# Fitting a Minibinder to a Mixed Helix-and-Loop Site on an OmpA Family Protein

The target is an OmpA family protein from Polaromonas sp.; the sequence shown may be only one domain of it. The binder is a minibinder of 87 residues.

Target sequence: MTISVATKYEKITLAAGALFGHNKSGVDQILAEGRAQLNALAAKLGGLSNIERISISGHADITNGTKDANYNDKLSLARAESVRAYLVSQGLNSNNISVAGHGGKKPIKTDCPMPKGAKNTPQGVVQGSASLADMNAFRACLQPNRRVEVEIFGESVAK

Starting binder sequence: MPIEPELASDEDAAVVRSLLERDPEAVARIVRYAALSPEERRREREEHLKEYPGQFSFRLRVGDEELEAFVYFDGDGAGVVPIPLPR

The predicted pose of the binder on its target:
């Protein structure tokens, strides 16, 4: 009897700007670059026989100048849902794919200086009296946080 | 039809132009607003101000017409939001 011992995982990070235009989250709105990346991912995953589960997590940056305190959470979840729907349309099994939206709560880039005059509010960072140029530079620095993560968990030892 | 942001800082104006280059929906809305009648502009302005009262706004010149606009930032990026001026 052969026992498989390892739970293997892989994390693939997709830049939000490659997947969607600003404020877009629909599966039919995924950009051509994003579709190419997701097609390649689907082909890779379809060739694996040992996938137990896939977790898709949406992420935004920490800014929020909208009136909706939940804007980043909602957008990031909707994007994760659309990535899931796209991968299923490309042949992946929907039963083992979960989604989550984390808004700006799980940054991977954390060393961007706050612009002078920007304000940290409970809903997120807002421009306040900061210049557009400084806010734009801040937004550019935060770009790695605007992403969808796909985590793939492989074969594990059954009991 | 040229769209020209009127800002005191060249750097800030360049940011607005860059955002518009990447946002054809915003450009289309700006062009549409510039073509509205005075009465339509008044109605659209009232609706827009309910959603995003600007703390920082600037003028956009669109051919012979003028609008207000502001930039807002969210956790996904930035956008230019036009507001029609009543005539």

The site poses three chemical problems at once. One part is a helix surface where the target's Leu132, Ala133 and Met135 offer grease, with Asn136 and Arg139 close by. Another is a set of loops, including His22, Asn23, Asp61, Thr63, Gly65 and Lys67, rich in polar groups and exposed backbone. The third is positive charge, from the target's Arg79, Arg139, Arg146 and Lys67. A binder has to cover the greasy patch, satisfy the polar loops and place its own charges sensibly.

Structures and binding changes alike are computed here, and no measurement has confirmed the direction of any of them. Each step is compared with the best design so far, which at first is the starting design.

## 1. Val15→Ala

The swap is Val15→Ala, in the binder's first helix. It leaves the design far less likely to bind, by the model.

In the starting design, the binder's Val15 rests against the target's Leu132, Ala133 and Asn136. With alanine there, the model no longer settles on a reliable placement, so the new contacts cannot be read. A likely reason is that alanine is too small to fill the space valine occupied against the greasy patch. The starting design stays the best so far.

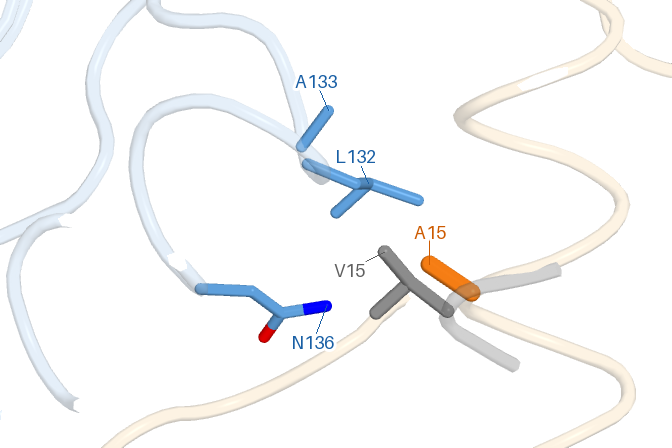
Val15→Ala in close-up, with the old side chain gray, the new one orange and the target's Leu132, Ala133 and Asn136 blue. Throughout, dashed lines are the polar contacts of just the one model drawn; the description keeps to bonds found in a majority of the models.

## 2. Glu51→Val, Asp74→Tyr and Gly75→Arg

Three binder swaps come together: Glu51→Val in the third helix, and Asp74→Tyr and Gly75→Arg in a loop. The trio is far less likely to bind, by the model.

Before the change, the binder's Glu51 makes a backbone hydrogen bond to the target's Lys67. Asp74 hydrogen-bonds to His22, touches Tyr71 and reaches Thr63 through its backbone, while Gly75 pairs by backbone with Asp61 and Thr63 and also bonds to Asn72. Afterwards the predicted placement is too uncertain to interpret. Two large side chains in a tightly engaged loop may simply not fit, but the step cannot say which swap does the harm. The best design so far is unchanged.

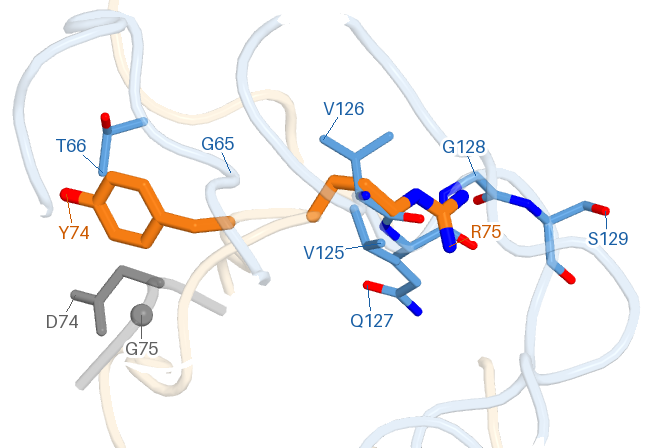
Asp74→Tyr and Gly75→Arg, laid onto the earlier design's pose, with the target's Gly65, Thr66, Val125, Val126, Gln127, Gly128 and Ser129.

## 3. Glu51→Asp

This step tests the binder's third helix alone, with Glu51→Asp. By the model, the new design is about as likely to bind as the old one.

The binder's Glu51 bonds through its backbone to the target's Lys67. With aspartate, that bond is gone and only a glancing contact with Lys67 remains. Both side chains carry a negative charge, which may be why so little changes overall. With no gain to keep, the starting design remains the best so far.

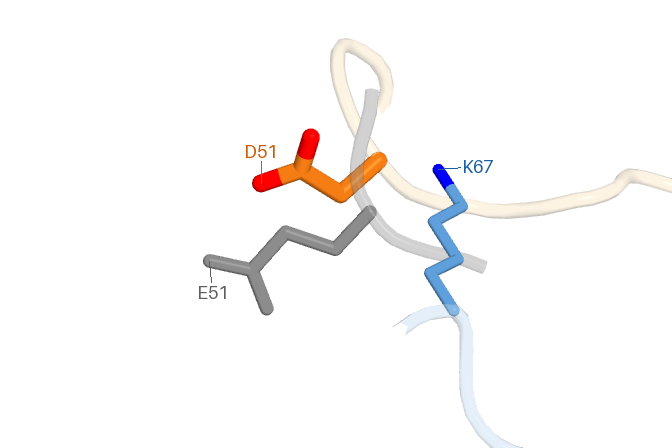
Glu51→Asp in close-up, with the target's Lys67.

## 4. Phe73→Leu

Here the swap is Phe73→Leu, on the binder's second strand. The result is far less likely to bind, by the model.

The binder's Phe73 lies over the target's Leu132, Met135 and Arg139, and its backbone pairs with that of Gly65. Once leucine replaces it, no dependable arrangement of the two proteins emerges. Leucine is still greasy, so the probable loss is the size and flat aromatic face of phenylalanine. The swap is not carried forward.

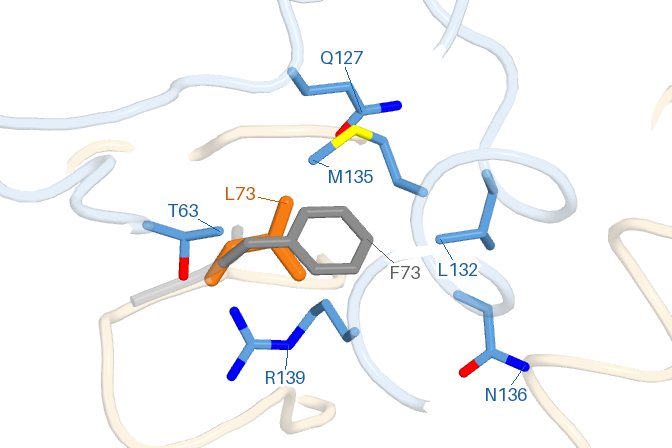
Phe73→Leu in close-up, with the target's Thr63, Gln127, Leu132, Met135, Asn136 and Arg139.

## 5. Arg22→Glu, Lys50→Ala and Phe58→Tyr

The binder takes three swaps: Arg22→Glu in the first helix, Lys50→Ala in the third helix and Phe58→Tyr on the first strand. Together they make the design more likely to bind, by the model.

The binder's Arg22 sat near the target's Arg139, positive beside positive; Glu22 forms a salt bridge with it instead. Lys50 gives up a backbone hydrogen bond to the target's Lys67, but the neighboring Glu51 now pairs with Lys67 backbone to backbone. Tyr58 rests on Leu132, where Phe58 had no lasting contact. Elsewhere, the binder's Tyr52 meets Thr66, and the backbone of Gln55 bonds to Gln127. The charge reversal is a plausible contributor, though the three swaps are never separated. All three are carried forward in the new best design so far.

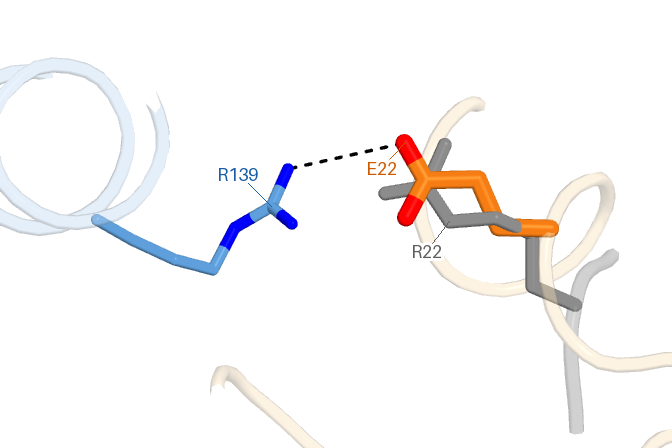
Arg22→Glu in close-up, with the target's Arg139.

## 6. Gly77→Arg

The swap is Gly77→Arg, in a binder loop. It makes the design far less likely to bind, by the model.

The binder's Gly77 only grazes the target's His22, Asp61, Arg139 and Arg146. With arginine, the model gives no trustworthy placement. A long, positive side chain probably suits this spot poorly, given the two target arginines nearby. The design from step 5 remains the best so far.

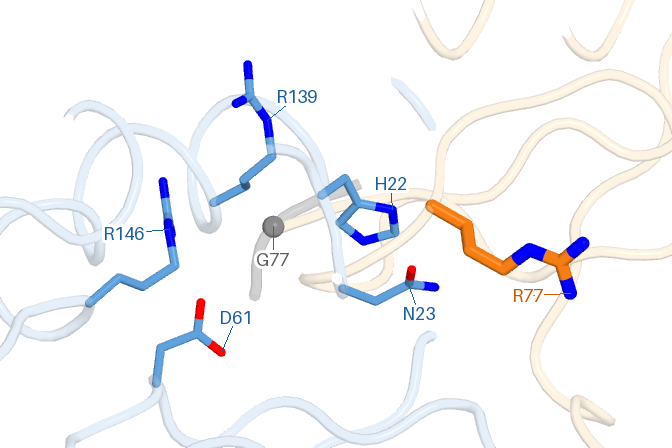
Gly77→Arg, laid onto the earlier design's pose, with the target's His22, Asn23, Asp61, Arg139 and Arg146.

## 7. Tyr72→Phe

On the binder's second strand, the swap is Tyr72→Phe, which removes a single hydroxyl. The design becomes more likely to bind, by the model.

In the best design so far, the binder's Tyr72 touches the target's His22, and Phe72 keeps that contact. The tyrosine shows no hydrogen bond to the target in this model, so the swap may spare a polar group that was gaining little. Some contacts disappear elsewhere: the binder's Gln55 loses its backbone bond to Gln127, and Phe56 leaves Ala130 and Ser131. Phe72 is carried forward, joining the three swaps from step 5.

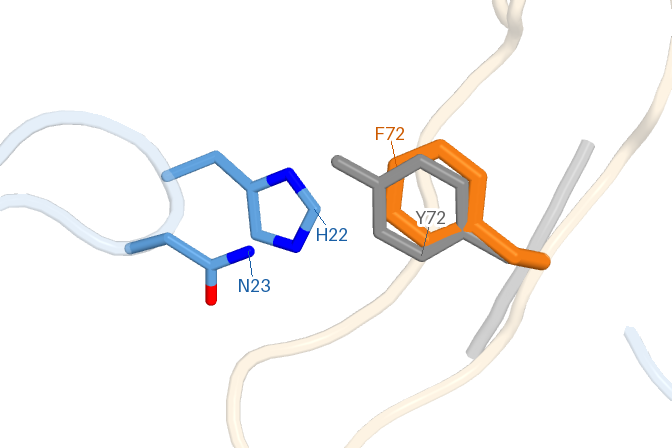
Tyr72→Phe in close-up, with the target's His22 and Asn23.

## 8. Glu68→Leu

This step changes Glu68→Leu, also on the binder's second strand. The design is neither clearly more nor clearly less likely to bind, by the model.

Neither side chain has a lasting contact with the target. There are small shifts elsewhere: the binder's Gln55 regains its backbone bond to Gln127, and Phe56 meets Ser131 and Leu132, while Val15 lets go of Ala133. A position this far from the target would be expected to have little direct effect. The best design so far keeps Glu68.

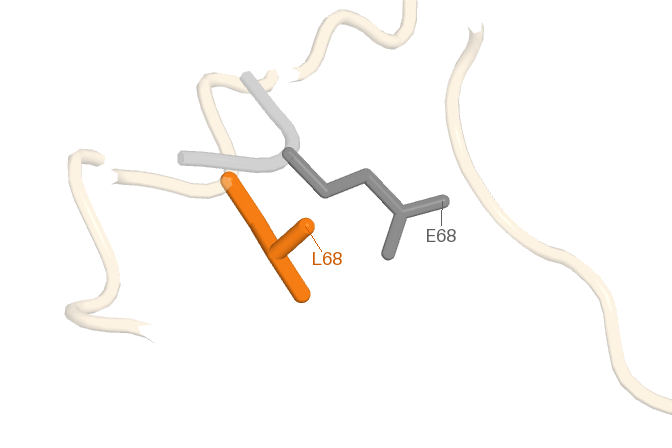
Glu68→Leu in close-up, with no target residue near enough to be drawn.

## 9. Val15→Tyr

The first helix of the binder is changed again, now with Val15→Tyr. This version is far less likely to bind, by the model.

The new Tyr15 still touches the target's Leu132 and Asn136 and adds hydrogen bonds to Asn136 and Arg139, but contact with Ala133 is lost. So are the binder's Glu22 salt bridge with Arg139 and the contact between Phe73 and Asn136. Tyrosine is much larger than valine, and its bulk probably disturbs neighbors that were already well placed. Val15 stays in the best design so far.

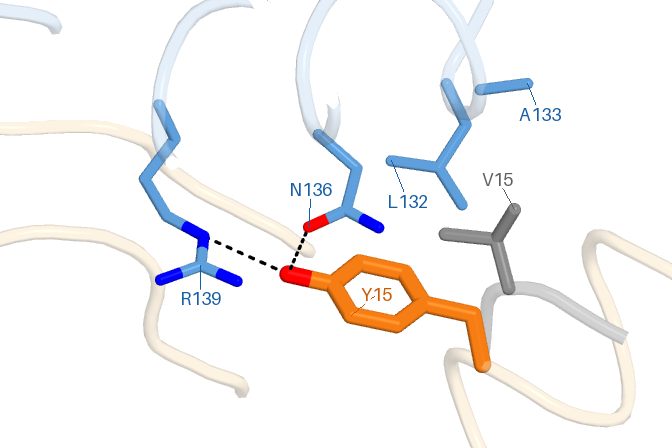
Val15→Tyr in close-up, with the target's Leu132, Ala133, Asn136 and Arg139.

## 10. Glu22→Arg, Pro53→Asp and Phe73→Leu

Three binder swaps are combined: Glu22→Arg in the first helix, Pro53→Asp in a loop and Phe73→Leu on the second strand. The combination is far less likely to bind, by the model.

Arg22 has no lasting contact, so the salt bridge to the target's Arg139 is gone. Asp53 still touches Lys67. Leu73 keeps the backbone pairing with Gly65 and its contacts with Met135 and Arg139, but loses Leu132 and Asn136. New hydrogen bonds from the binder's Asp12 to the backbone of Leu132 and Ala133 do not make up the difference. Phe73→Leu did comparable damage alone in step 4, so it probably contributes here; the shares of the other two remain unknown. None is carried forward.

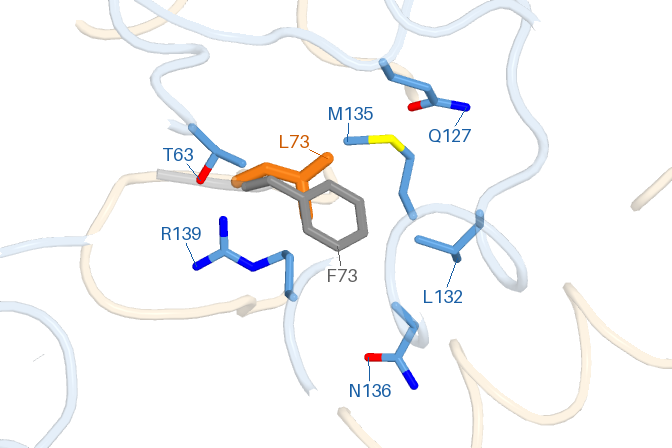
Phe73→Leu in close-up, with the target's Thr63, Gln127, Leu132, Met135, Asn136 and Arg139.

## 11. Asp76→Gly

The swap is Asp76→Gly, in a binder loop. It makes the design less likely to bind, by the model.

The binder's Asp76 forms a salt bridge with the target's Arg79, hydrogen-bonds to the backbone of Asn23 and lies against His22 and Leu75. Gly76 keeps only faint contact in this area. The binder's Asp74 also gives up its hydrogen bond to Asn23, though it now rests on His22. Glycine has no side chain to carry a charge, which likely explains much of the loss. Asp76 is retained.

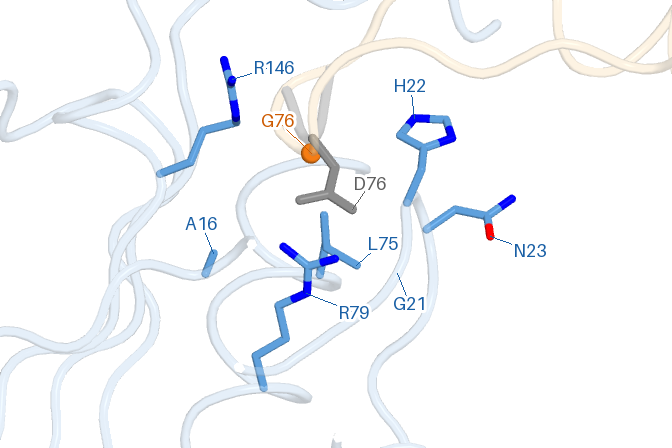
Asp76→Gly in close-up, with the target's Ala16, Gly21, His22, Asn23, Leu75, Arg79 and Arg146.

## 12. Glu22→Arg, Pro53→Asp and Phe56→Leu

The binder's Glu22→Arg and Pro53→Asp return, this time with Phe56→Leu in a loop. The trio is far less likely to bind, by the model.

Arg22 again faces the target's Arg139 with like charge, and Asp53 loses the contact Pro53 had with Lys67. Leu56 rests on Gln127, where Phe56 made only slight contact. The binder's Glu51 also loses its hold on Lys67, and Tyr52 leaves Thr66. Two positive charges close together are a reasonable suspect, but no swap here is isolated. The best design so far does not change.

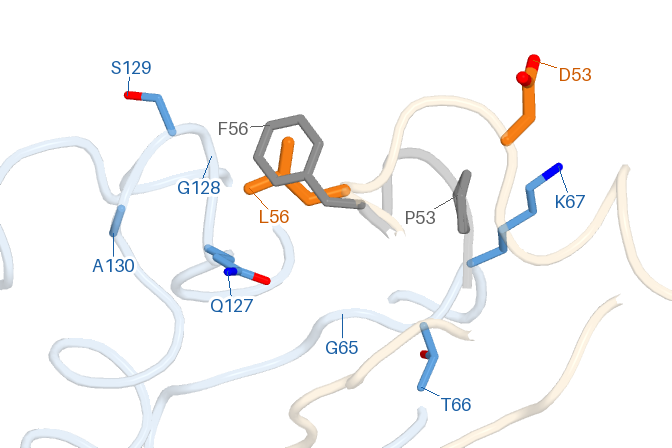
Phe56→Leu and Pro53→Asp in close-up, with the target's Gly65, Thr66, Lys67, Gln127, Gly128, Ser129 and Ala130.

## 13. Glu11→Ala, Ala34→Val and Phe56→Ala

The binder swaps are Glu11→Ala in the first helix, Ala34→Val in the second and Phe56→Ala in a loop. As a set, they make the design less likely to bind, by the model.

The binder's Glu11 touches the target's Ala133, and Ala11 does not; Val15 loses Ala133 as well. Position 34 has no lasting target contact before or after, and Ala56 only brushes Gln127. Less cover over Ala133 may matter, but the contacts do not show which swap is responsible. All three are left out of the best design so far.

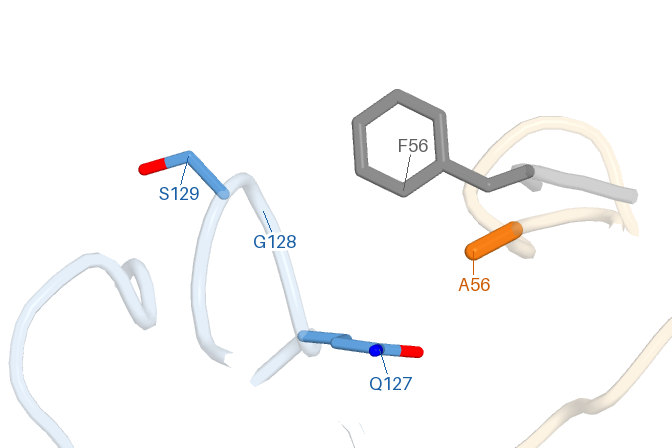
Phe56→Ala in close-up, with the target's Gln127, Gly128 and Ser129.

## 14. Ser9→Asp, Glu11→Ala and Ser57→Ala

Here the binder receives Ser9→Asp in a loop, Glu11→Ala in the first helix and Ser57→Ala in another loop. The design is less likely to bind, by the model.

Positions 9 and 57 have no lasting target contact with either side chain. Ala11 keeps only a trace of Glu11's contact with the target's Ala133, while the binder's Glu51 gains a salt bridge with Lys67. That gain does not rescue the design, and the contacts do not fully explain why. The previous residues stay.

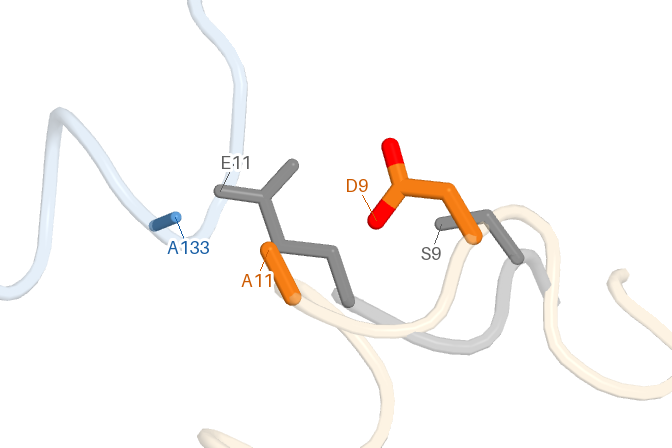
Glu11→Ala and Ser9→Asp in close-up, with the target's Ala133.

## 15. Asp74→Asn

The swap is Asp74→Asn, in a binder loop. This design is less likely to bind, by the model.

Asn74 retains the hydrogen bond to the target's Asn23, the backbone bond to Thr63 and the contact with Tyr71. What disappears is the hydrogen bond to His22. Asparagine is close to aspartate in size but lacks its negative charge, so the charge itself probably helps beside the histidine. Asp74 is kept.

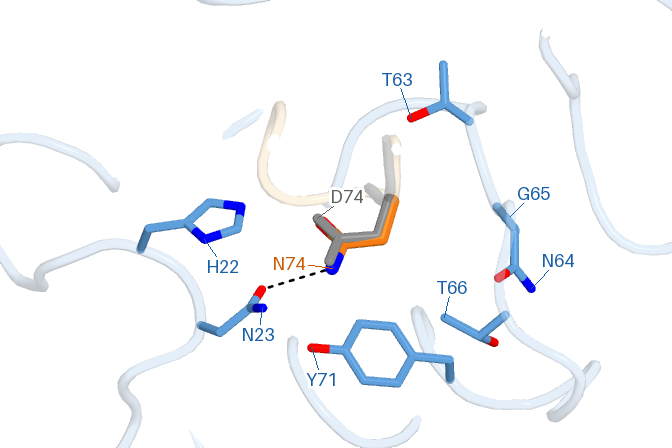
Asp74→Asn in close-up, with the target's His22, Asn23, Thr63, Asn64, Gly65, Thr66 and Tyr71.

## The best design overall

The best design overall is the one reached at step 7. It carries Arg22→Glu, Lys50→Ala, Phe58→Tyr and Tyr72→Phe, and is predicted to be far more likely to bind than the starting design.

Final binder sequence: MPIEPELASDEDAAVVRSLLEEDPEAVARIVRYAALSPEERRREREEHLAEYPGQFSYRLRVGDEELEAFVFFDGDGAGVVPIPLPR

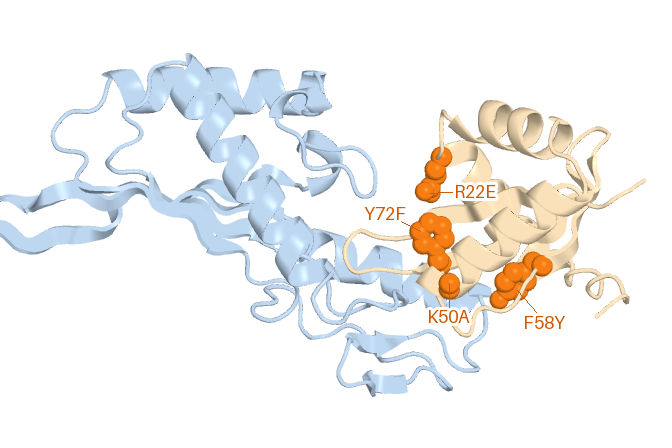
The whole final complex, with the target pale blue, the binder pale orange and the side chains that differ from the start shown as orange spheres.

## What this target wants from a binder

The predictions favor a snug greasy contact on the target's Leu132 helix. Binder position 15 wants a mid-sized greasy side chain: valine is preferred over both smaller alanine and larger tyrosine. Position 73 wants phenylalanine, since leucine does badly alone and in company.

Around the target's loops, negative charge is favored. Asp76 serves Arg79 and the backbone of Asn23, and Asp74 serves His22, where even the close mimic asparagine is predicted to be weaker. At position 72, an aromatic ring without a hydroxyl is preferred against His22.

Position 22 appears to want a negative partner for the target's Arg139. Glutamate arrives with a gain and arginine returns with losses, but always alongside other swaps, so this lesson is tentative. So is any preference for Glu11, Pro53 or Phe56. Position 51 tolerates aspartate, and position 68 accepts leucine with little change.

The predictions advise against arginine at position 77, near the target's arginines, and against trimming or overfilling the greasy contact at position 15. Bulk at positions 74 and 75 also looks risky, though that rests on a single combined step.